# Designing a minibinder against a Pseudomonas thioredoxin domain

The starting design was a 64-residue minibinder that lay with its first two helices against a thioredoxin domain-containing protein from Pseudomonas, touching mostly loops.

Target sequence: MGIAKDVITSIEDYQSMLASNRIVFLLFVMPDCPPCAKAVKLFEPIADTYDSIIKSMVLETAKTPRLPVEINSTPTLVTYVEGKVMEVIKGFGSWETQEQTLTEIFRRYARQRAPGEPA

Starting binder: GYSEEEYDRIIRNHLEFFGIMKPSKKEEEFEEYAREFIEQSPPEDAEIIKRVFAKRYKKFLANQ

Backbone model:
Amino acid sequence: MGIAKDVITSIEDYQSMLASNRIVFLLFVMPDCPPCAKAVKLFEPIADTYDSIIKSMVLETAKTPRLPVEINSTPTLVTYVEGKVMEVIKGFGSWETQEQTLTEIFRRYARQRAPGEPA
Amino acid sequence: GYSEEEYDRIIRNHLEFFGIMKPSKKEEEFEEYAREFIEQSPPEDAEIIKRVFAKRYKKFLANQ
Repeated sequence: MGIAKDVITSIEDYQSMLASNRIVFLLFVMPDCPPCAKAVKLFEPIADTYDSIIKSMVLETAKTPRLPVEINSTPTLVTYVEGKVMEVIKGFGSWETQEQTLTEIFRRYARQRAPGEPA
Repeated sequence: GYSEEEYDRIIRNHLEFFGIMKPSKKEEEFEEYAREFIEQSPPEDAEIIKRVFAKRYKKFLANQ
């Protein structure tokens, strides 16, 4: 079992997931990848705290169908709002500050509430 | 941390998977990839990782 716990098996699954969730974060990783292992350890607990607002998945590049987004390194986080790619983030900065960087990304997107949604 | 041998295997596999070490790729793309990898790694491993990337680039140049 690699470090990726989620699977998208088809372009149709991908499209359905984007249509069903206003904000989506896809973290692309590969096995045998020390930067990925740390990134996933930090990402998953933070993602759990935002799971009511942000749909998050950790995906293994080799097991994911070719999507209309190019992944050239891992870890790479792709963020979506209303089905549109907003950012392609290649890594999370220096070893010591990655948790702060990830937390800040989640907070920034969580502030992009749908009209009328409470604070 | 990882040993130099473990990093060599890991970095070789990553460079091959993402096609970083192809004749069509510029040295700048290799350097950027290496910099980002080192940045995201434990600081105590930085010199080991630098040596591995340097060794891999030297081997690539020798095999052109």

The binder's Y2 and helix 1 covered the target's M30 to P34, with helix 1 also reaching T61 and N72 to T74. Helix 2 met target S73, P35 and the loop from G91 to W95, and binder P42 and P43 rested against that tryptophan. All structures and binding effects here were computed, not measured, and could be mistaken.

## Contacts along helices 1 and 2

With F to Y at position 37, predicted recognition of the target was poorer than for the starting design. Binder F37 had rested on target P35, an aromatic-proline pairing that tyrosine can also make. The variant could not be placed reliably, so the cost of the hydroxyl went unexplained.

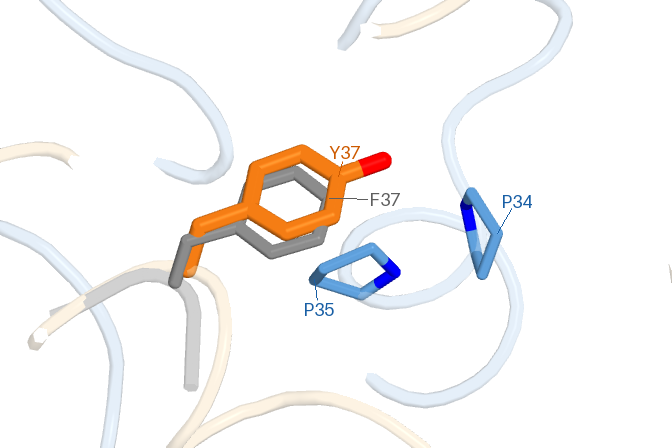
F to Y at position 37 near target P34 and P35, with the old side chain gray, the new one orange and target residues blue. Each close-up shows one of several predicted models, with close polar atoms joined by dashes; the text counts only contacts that most of the models share.

Following Q to D at position 40, the modelled complex was far less stable. Binder Q40 had lain against target P35 and G91, and no dependable pose emerged with aspartate. A shorter, charged side chain probably suited that uncharged surface poorly.

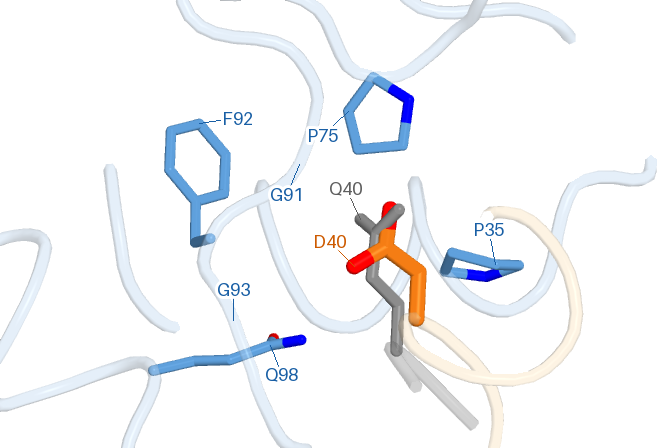
Q to D at position 40, with target P35, P75, G91 to G93 and Q98.

Mutated from I to E at position 10, the binder was expected to bind much less strongly. Binder I10 had made a nonpolar contact with target P34. Glutamate's placement was uncertain, but it may have brought unwelcome negative charge close to target D32.

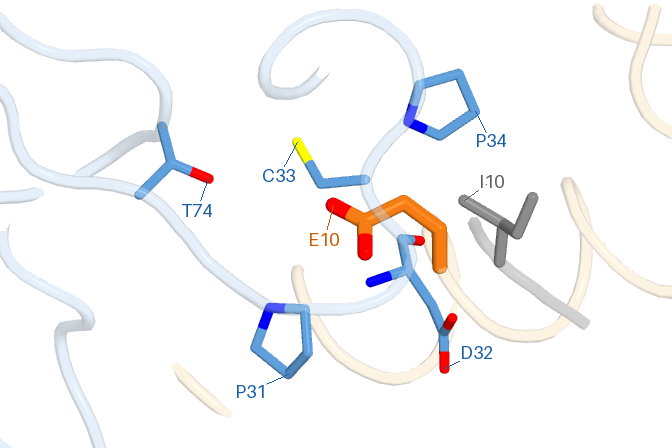
I to E at position 10, with target P31 to P34 and T74.

In the variant with F to H at position 18, computed recognition was much poorer. Binder F18 had spanned target M30, N72, S73 and T74. No trustworthy arrangement was found for histidine, whose smaller, more polar ring plausibly covered this patch less well.

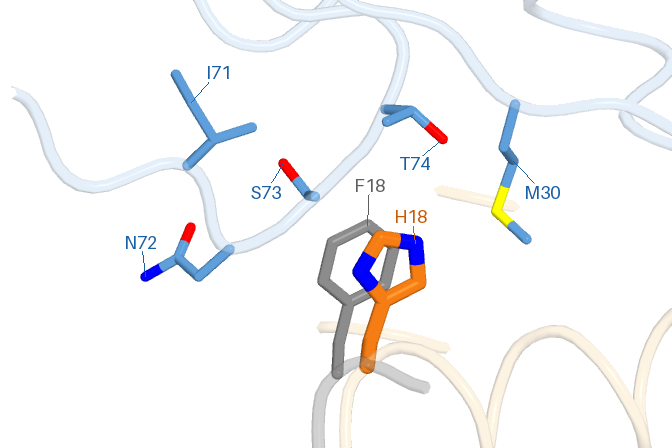
F to H at position 18, with target M30 and I71 to T74.

After E to Y at position 39, the complex was predicted to be less stable. Binder E39 had touched target G93 and S94 and formed a backbone-to-backbone hydrogen bond with W95. That bond needs no particular side chain, but a bulky ring may have disturbed the close approach. The pose was too uncertain to tell.

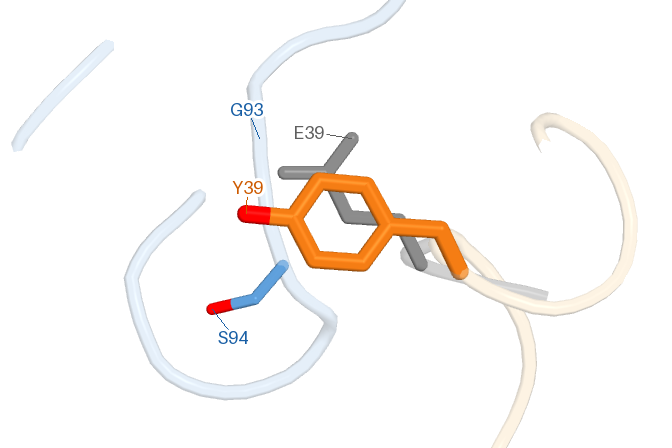
E to Y at position 39, with target G93 and S94.

## The aromatic side chains of helix 1

Given F to L at position 17, F to V at position 18 and E to D at position 32, the binder was predicted to bind far less strongly. Binder F17 had shared target M30 with F18 and also contacted T61, while binder E32 only grazed target K90. Removing both rings seemed the likelier cause, though the mutations were not separated and the docking was unreliable.

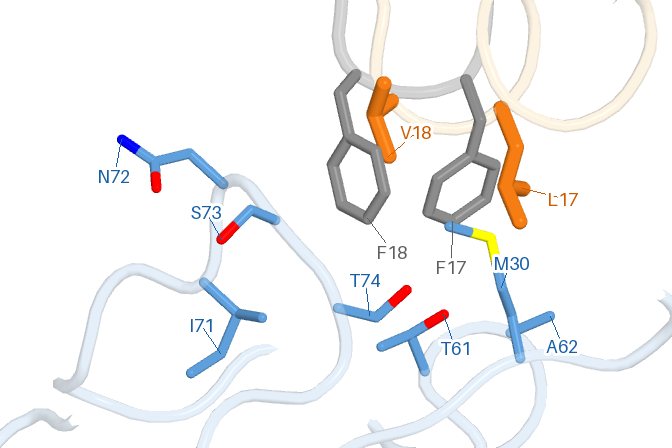
F to V at position 18 and F to L at position 17, with target M30, T61, A62 and I71 to T74.

For the design combining I to R at position 10, F to T at position 18 and E to N at position 32, predicted recognition was essentially intact. Binder T18 only brushed target N72 and S73, N32 had no lasting contact, and Y33 left target S73. However, binder R10 kept target P34, added D32 and hydrogen-bonded to the P31 backbone. Binder Y7 also reached target P34, and N13 hydrogen-bonded to target D32. These gains may have offset the lost ring, but the starting design remained the current lead.

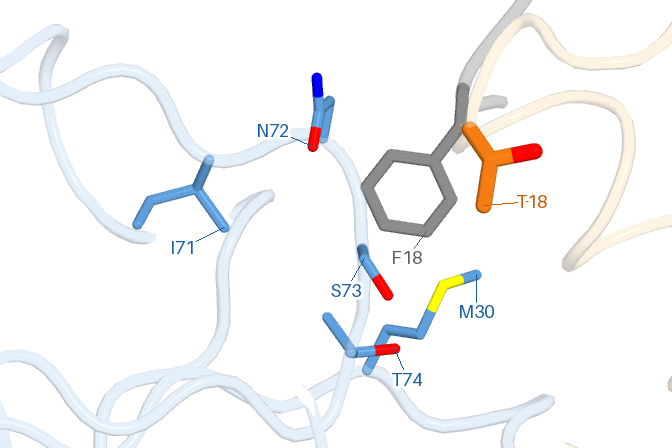
F to T at position 18, with target M30 and I71 to T74.

Following F to L at position 18 alone, the computed complex was less stable. Its geometry was unresolved, but leucine is nonpolar too, which suggested that the breadth of the ring mattered against target M30 and N72 to T74.

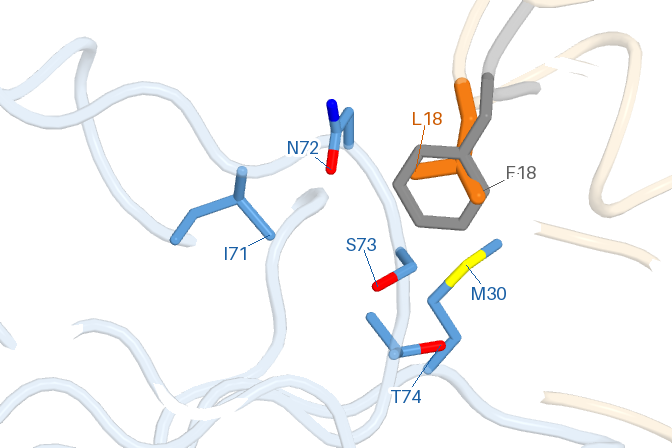
F to L at position 18, with target M30 and I71 to T74.

## Helix 2 and the loop after it

Changed from Q to M at position 40, the binder was expected to bind less strongly. Methionine has similar reach but gave no convincing pose. Together with the aspartate result, this suggested that the site by target P35 and G91 preferred both glutamine's length and its neutral amide.

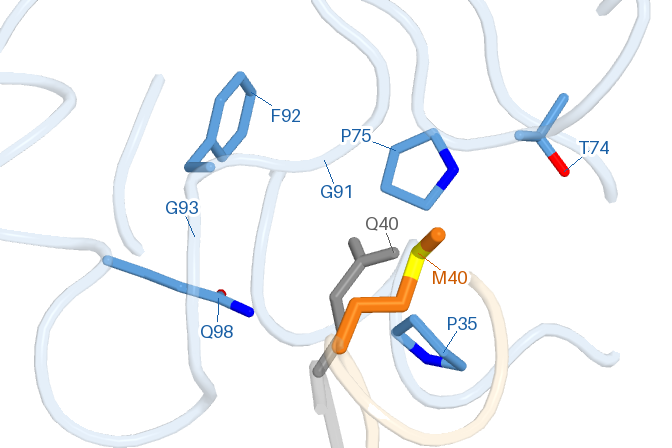
Q to M at position 40, with target P35, T74, P75, G91 to G93 and Q98.

In the variant with F to L at position 37, E to R at position 39 and P to D at position 42, modelled recognition was poorer. The original residues had met target P35, G93 to W95, and W95, respectively. A ring was lost and charges were rearranged together, and without a credible pose no single cause could be identified.

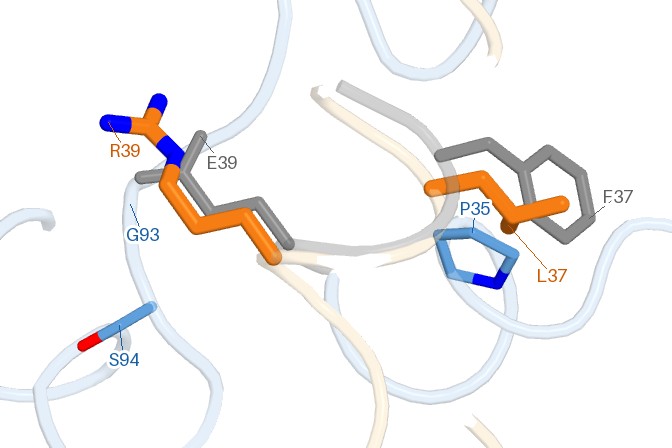
E to R at position 39 and F to L at position 37, with target P35, G93 and S94.

Following E to N at position 36, the predicted complex was more stable, and this design became the current lead. Both side chains only skimmed target K90, so the contacts did not explain the gain. Evidently the model did not need an acid near that lysine.

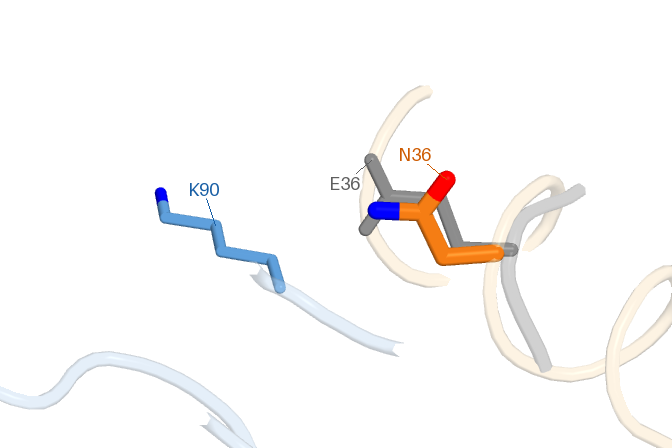
E to N at position 36, with target K90.

When the current lead received F to L at position 18, Y to F at position 33 and P to V at position 42, it was expected to bind far less strongly. Binder F18 had by then covered target M30 and I71 to T74, whereas leucine kept only M30 and N72. Binder F33 scarcely reached target S73, and H14 lost its hydrogen bond to the target's D32 backbone, although V42 still met W95. The shrunken footprint fitted the earlier leucine result, but the other mutations may have contributed.

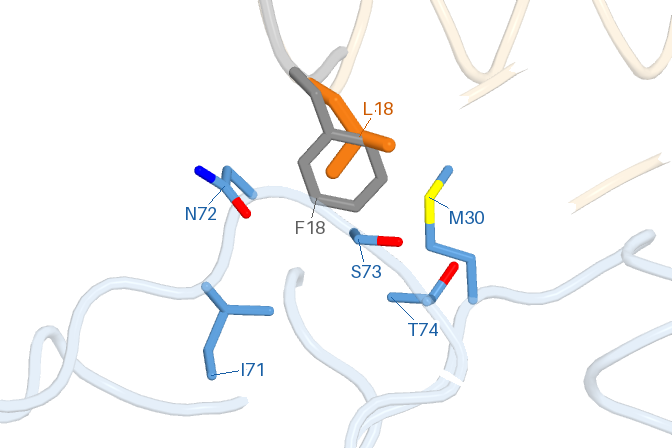
F to L at position 18, with target M30 and I71 to T74.

With P to E at position 42, computed recognition was better, and the mutation joined the current lead. Glutamate lay against target W95 as proline had. Its methylenes can rest on an indole while the charge stays solvated, and the loop may have relaxed, but the contacts revealed no clear cause.

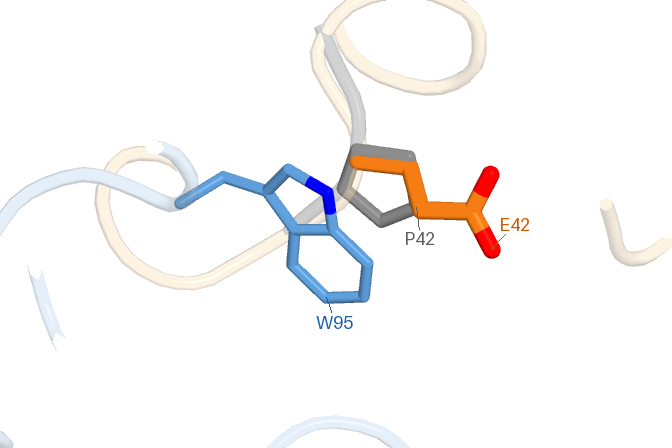
P to E at position 42, with target W95.

## Helix 1 against target M30 to P34

After H to L at position 14 and F to Y at position 17, the modelled complex was more stable, and both were carried forward. Binder L14 kept target M30 but gave up histidine's C33 contact and D32 backbone bond. Binder Y17 retained target M30 and T61, losing A62 but hydrogen-bonding to T61, while Q40 lost a contact with target P75. Either the more nonpolar cover for the methionine or the new hydroxyl could have helped.

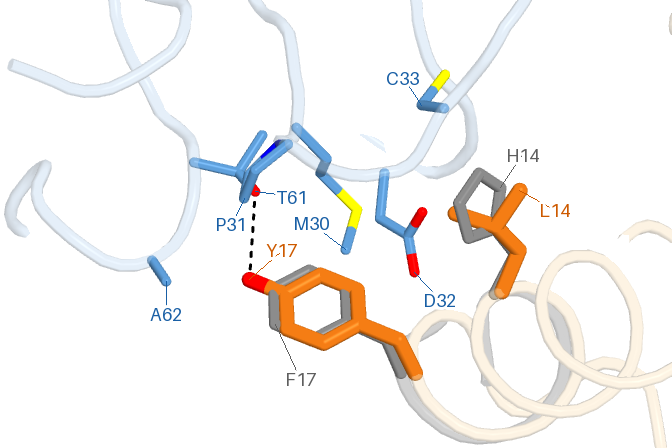
F to Y at position 17 and H to L at position 14, with target M30 to C33, T61 and A62.

Mutated from I to Y at position 10, the binder was predicted to bind much less strongly. Isoleucine had touched target D32 and P34. Tyrosine spread across M30 and D32 to P35 and hydrogen-bonded to T74, and binder Y7 gained target P34. Yet binder R9 lost its salt bridge to target D32, L14 left M30, and Y17 lost its T61 bond. The ring apparently made room for itself at its neighbors' expense.

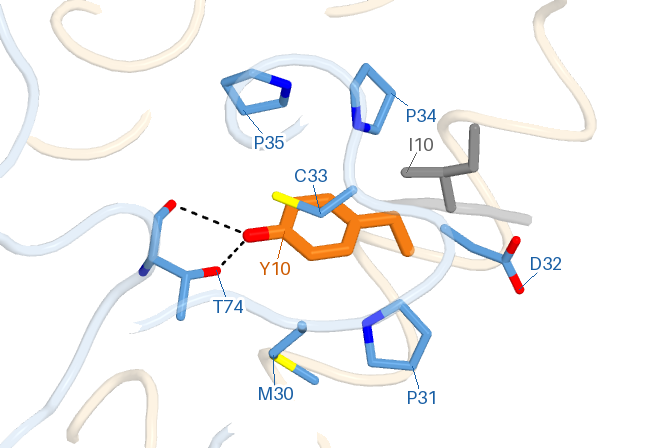
I to Y at position 10, with target M30 to P35 and T74.

In the variant with Y to W at position 2, Y to F at position 17 and N to S at position 36, predicted recognition was much poorer. Binder W2 still met target P34, and S36 remained marginal at target K90. Binder F17 regained target A62 but could not hydrogen-bond to T61. That was the clearest loss, though these modest differences did not fully explain so large a drop.

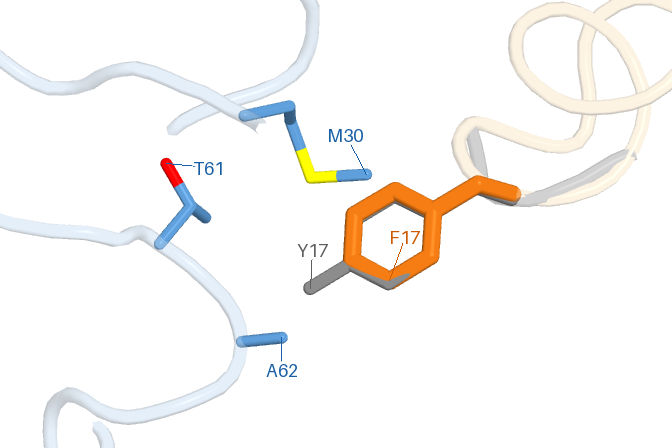
Y to F at position 17, with target M30, T61 and A62.

## The W95 contact and the P34 region

Following P to N at position 43, the computed complex was far less stable. Binder P43, at the start of helix 3, had sat against target W95. Asparagine left the pose in doubt, perhaps because proline both stiffened the turn and offered a nonpolar ring to the indole.

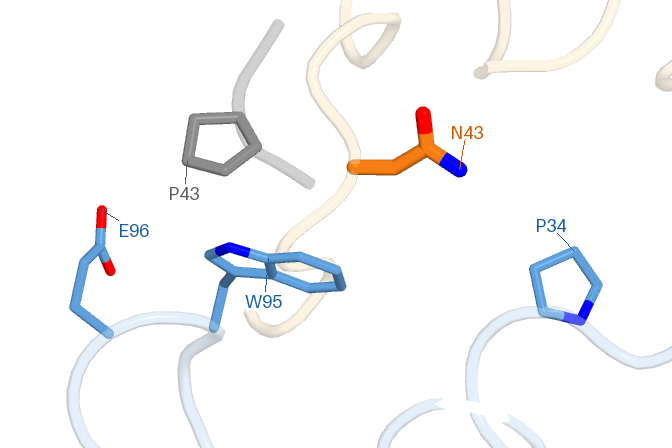
P to N at position 43, laid onto the earlier design's pose, with target P34, W95 and E96.

Given I to M at position 10, F to Y at position 37 and K to I at position 59, the binder was expected to bind more strongly, and this became the current lead. Binder M10 kept target D32 and P34, Y37 kept P35, and position 59 stayed off the interface. Binder L14 gained target C33, while Y17 gained A62 and lost its T61 bond. Flexible methionine may have let helix 1 settle, but no mutation could be credited individually. Y37 had been unfavorable alone in the starting design, so it either depended on context or was outweighed here.

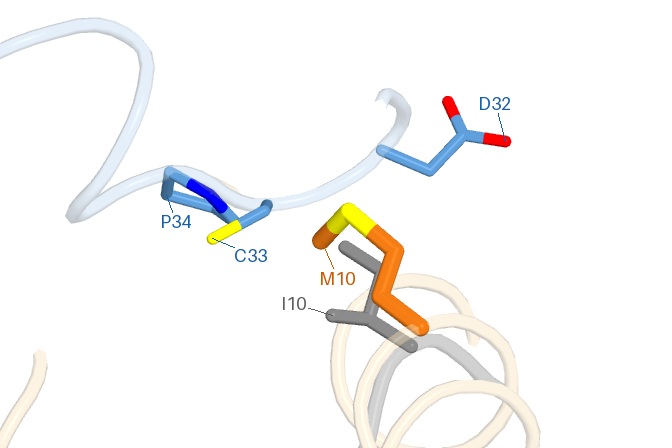
I to M at position 10, with target D32, C33 and P34.

With R to K at position 9, modelled recognition was about the same, and arginine was kept. Lysine made no persistent contact in place of the salt bridge to target D32, suggesting that this ion pair contributed little.

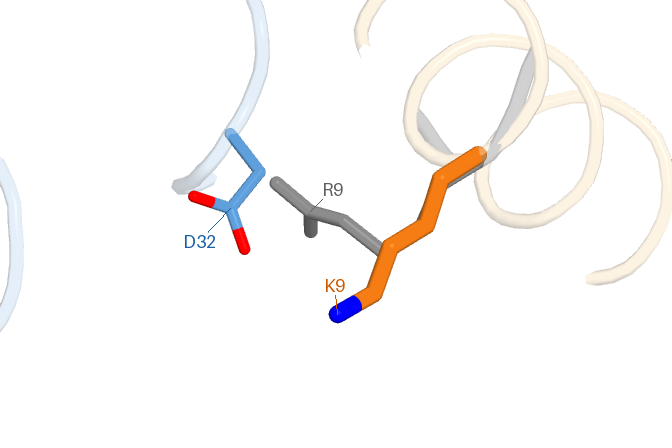
R to K at position 9, with target D32.

## The interface as a whole

The best design carried M10, L14, Y17, N36, Y37, E42 and I59. It was predicted to bind far better than the start, with a confidently modelled interface in which binder N36 hydrogen-bonded to the target's K90 backbone and the Q40 backbone to target Q98.

Final binder: GYSEEEYDRMIRNLLEYFGIMKPSKKEEEFEEYARNYIEQSEPEDAEIIKRVFAKRYKIFLANQ

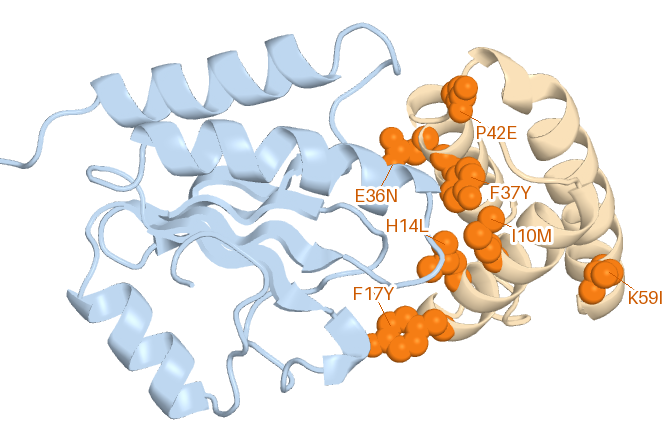
The final complex, with the target pale blue, the binder pale orange and side chains that differ from the start as orange spheres.

The predictions favored nonpolar cover for target M30, supplied by binder L14, an aromatic residue at 17 and F18, which also spanned target I71 to T74. Against target D32 and P34, position 10 suited isoleucine or methionine, with arginine tolerated in one combination. Across the interface, they favored an aromatic ring at 37 and glutamine at 40 against target P35, asparagine at 36 beside K90, and E39, E42 and P43 around W95.

They disfavored glutamate or tyrosine at binder position 10, smaller residues at 18 without compensating contacts, tyrosine at 39, aspartate or methionine at 40, and asparagine at 43. Preserving the fit of neighboring side chains appeared to matter more than adding contacts at any one position.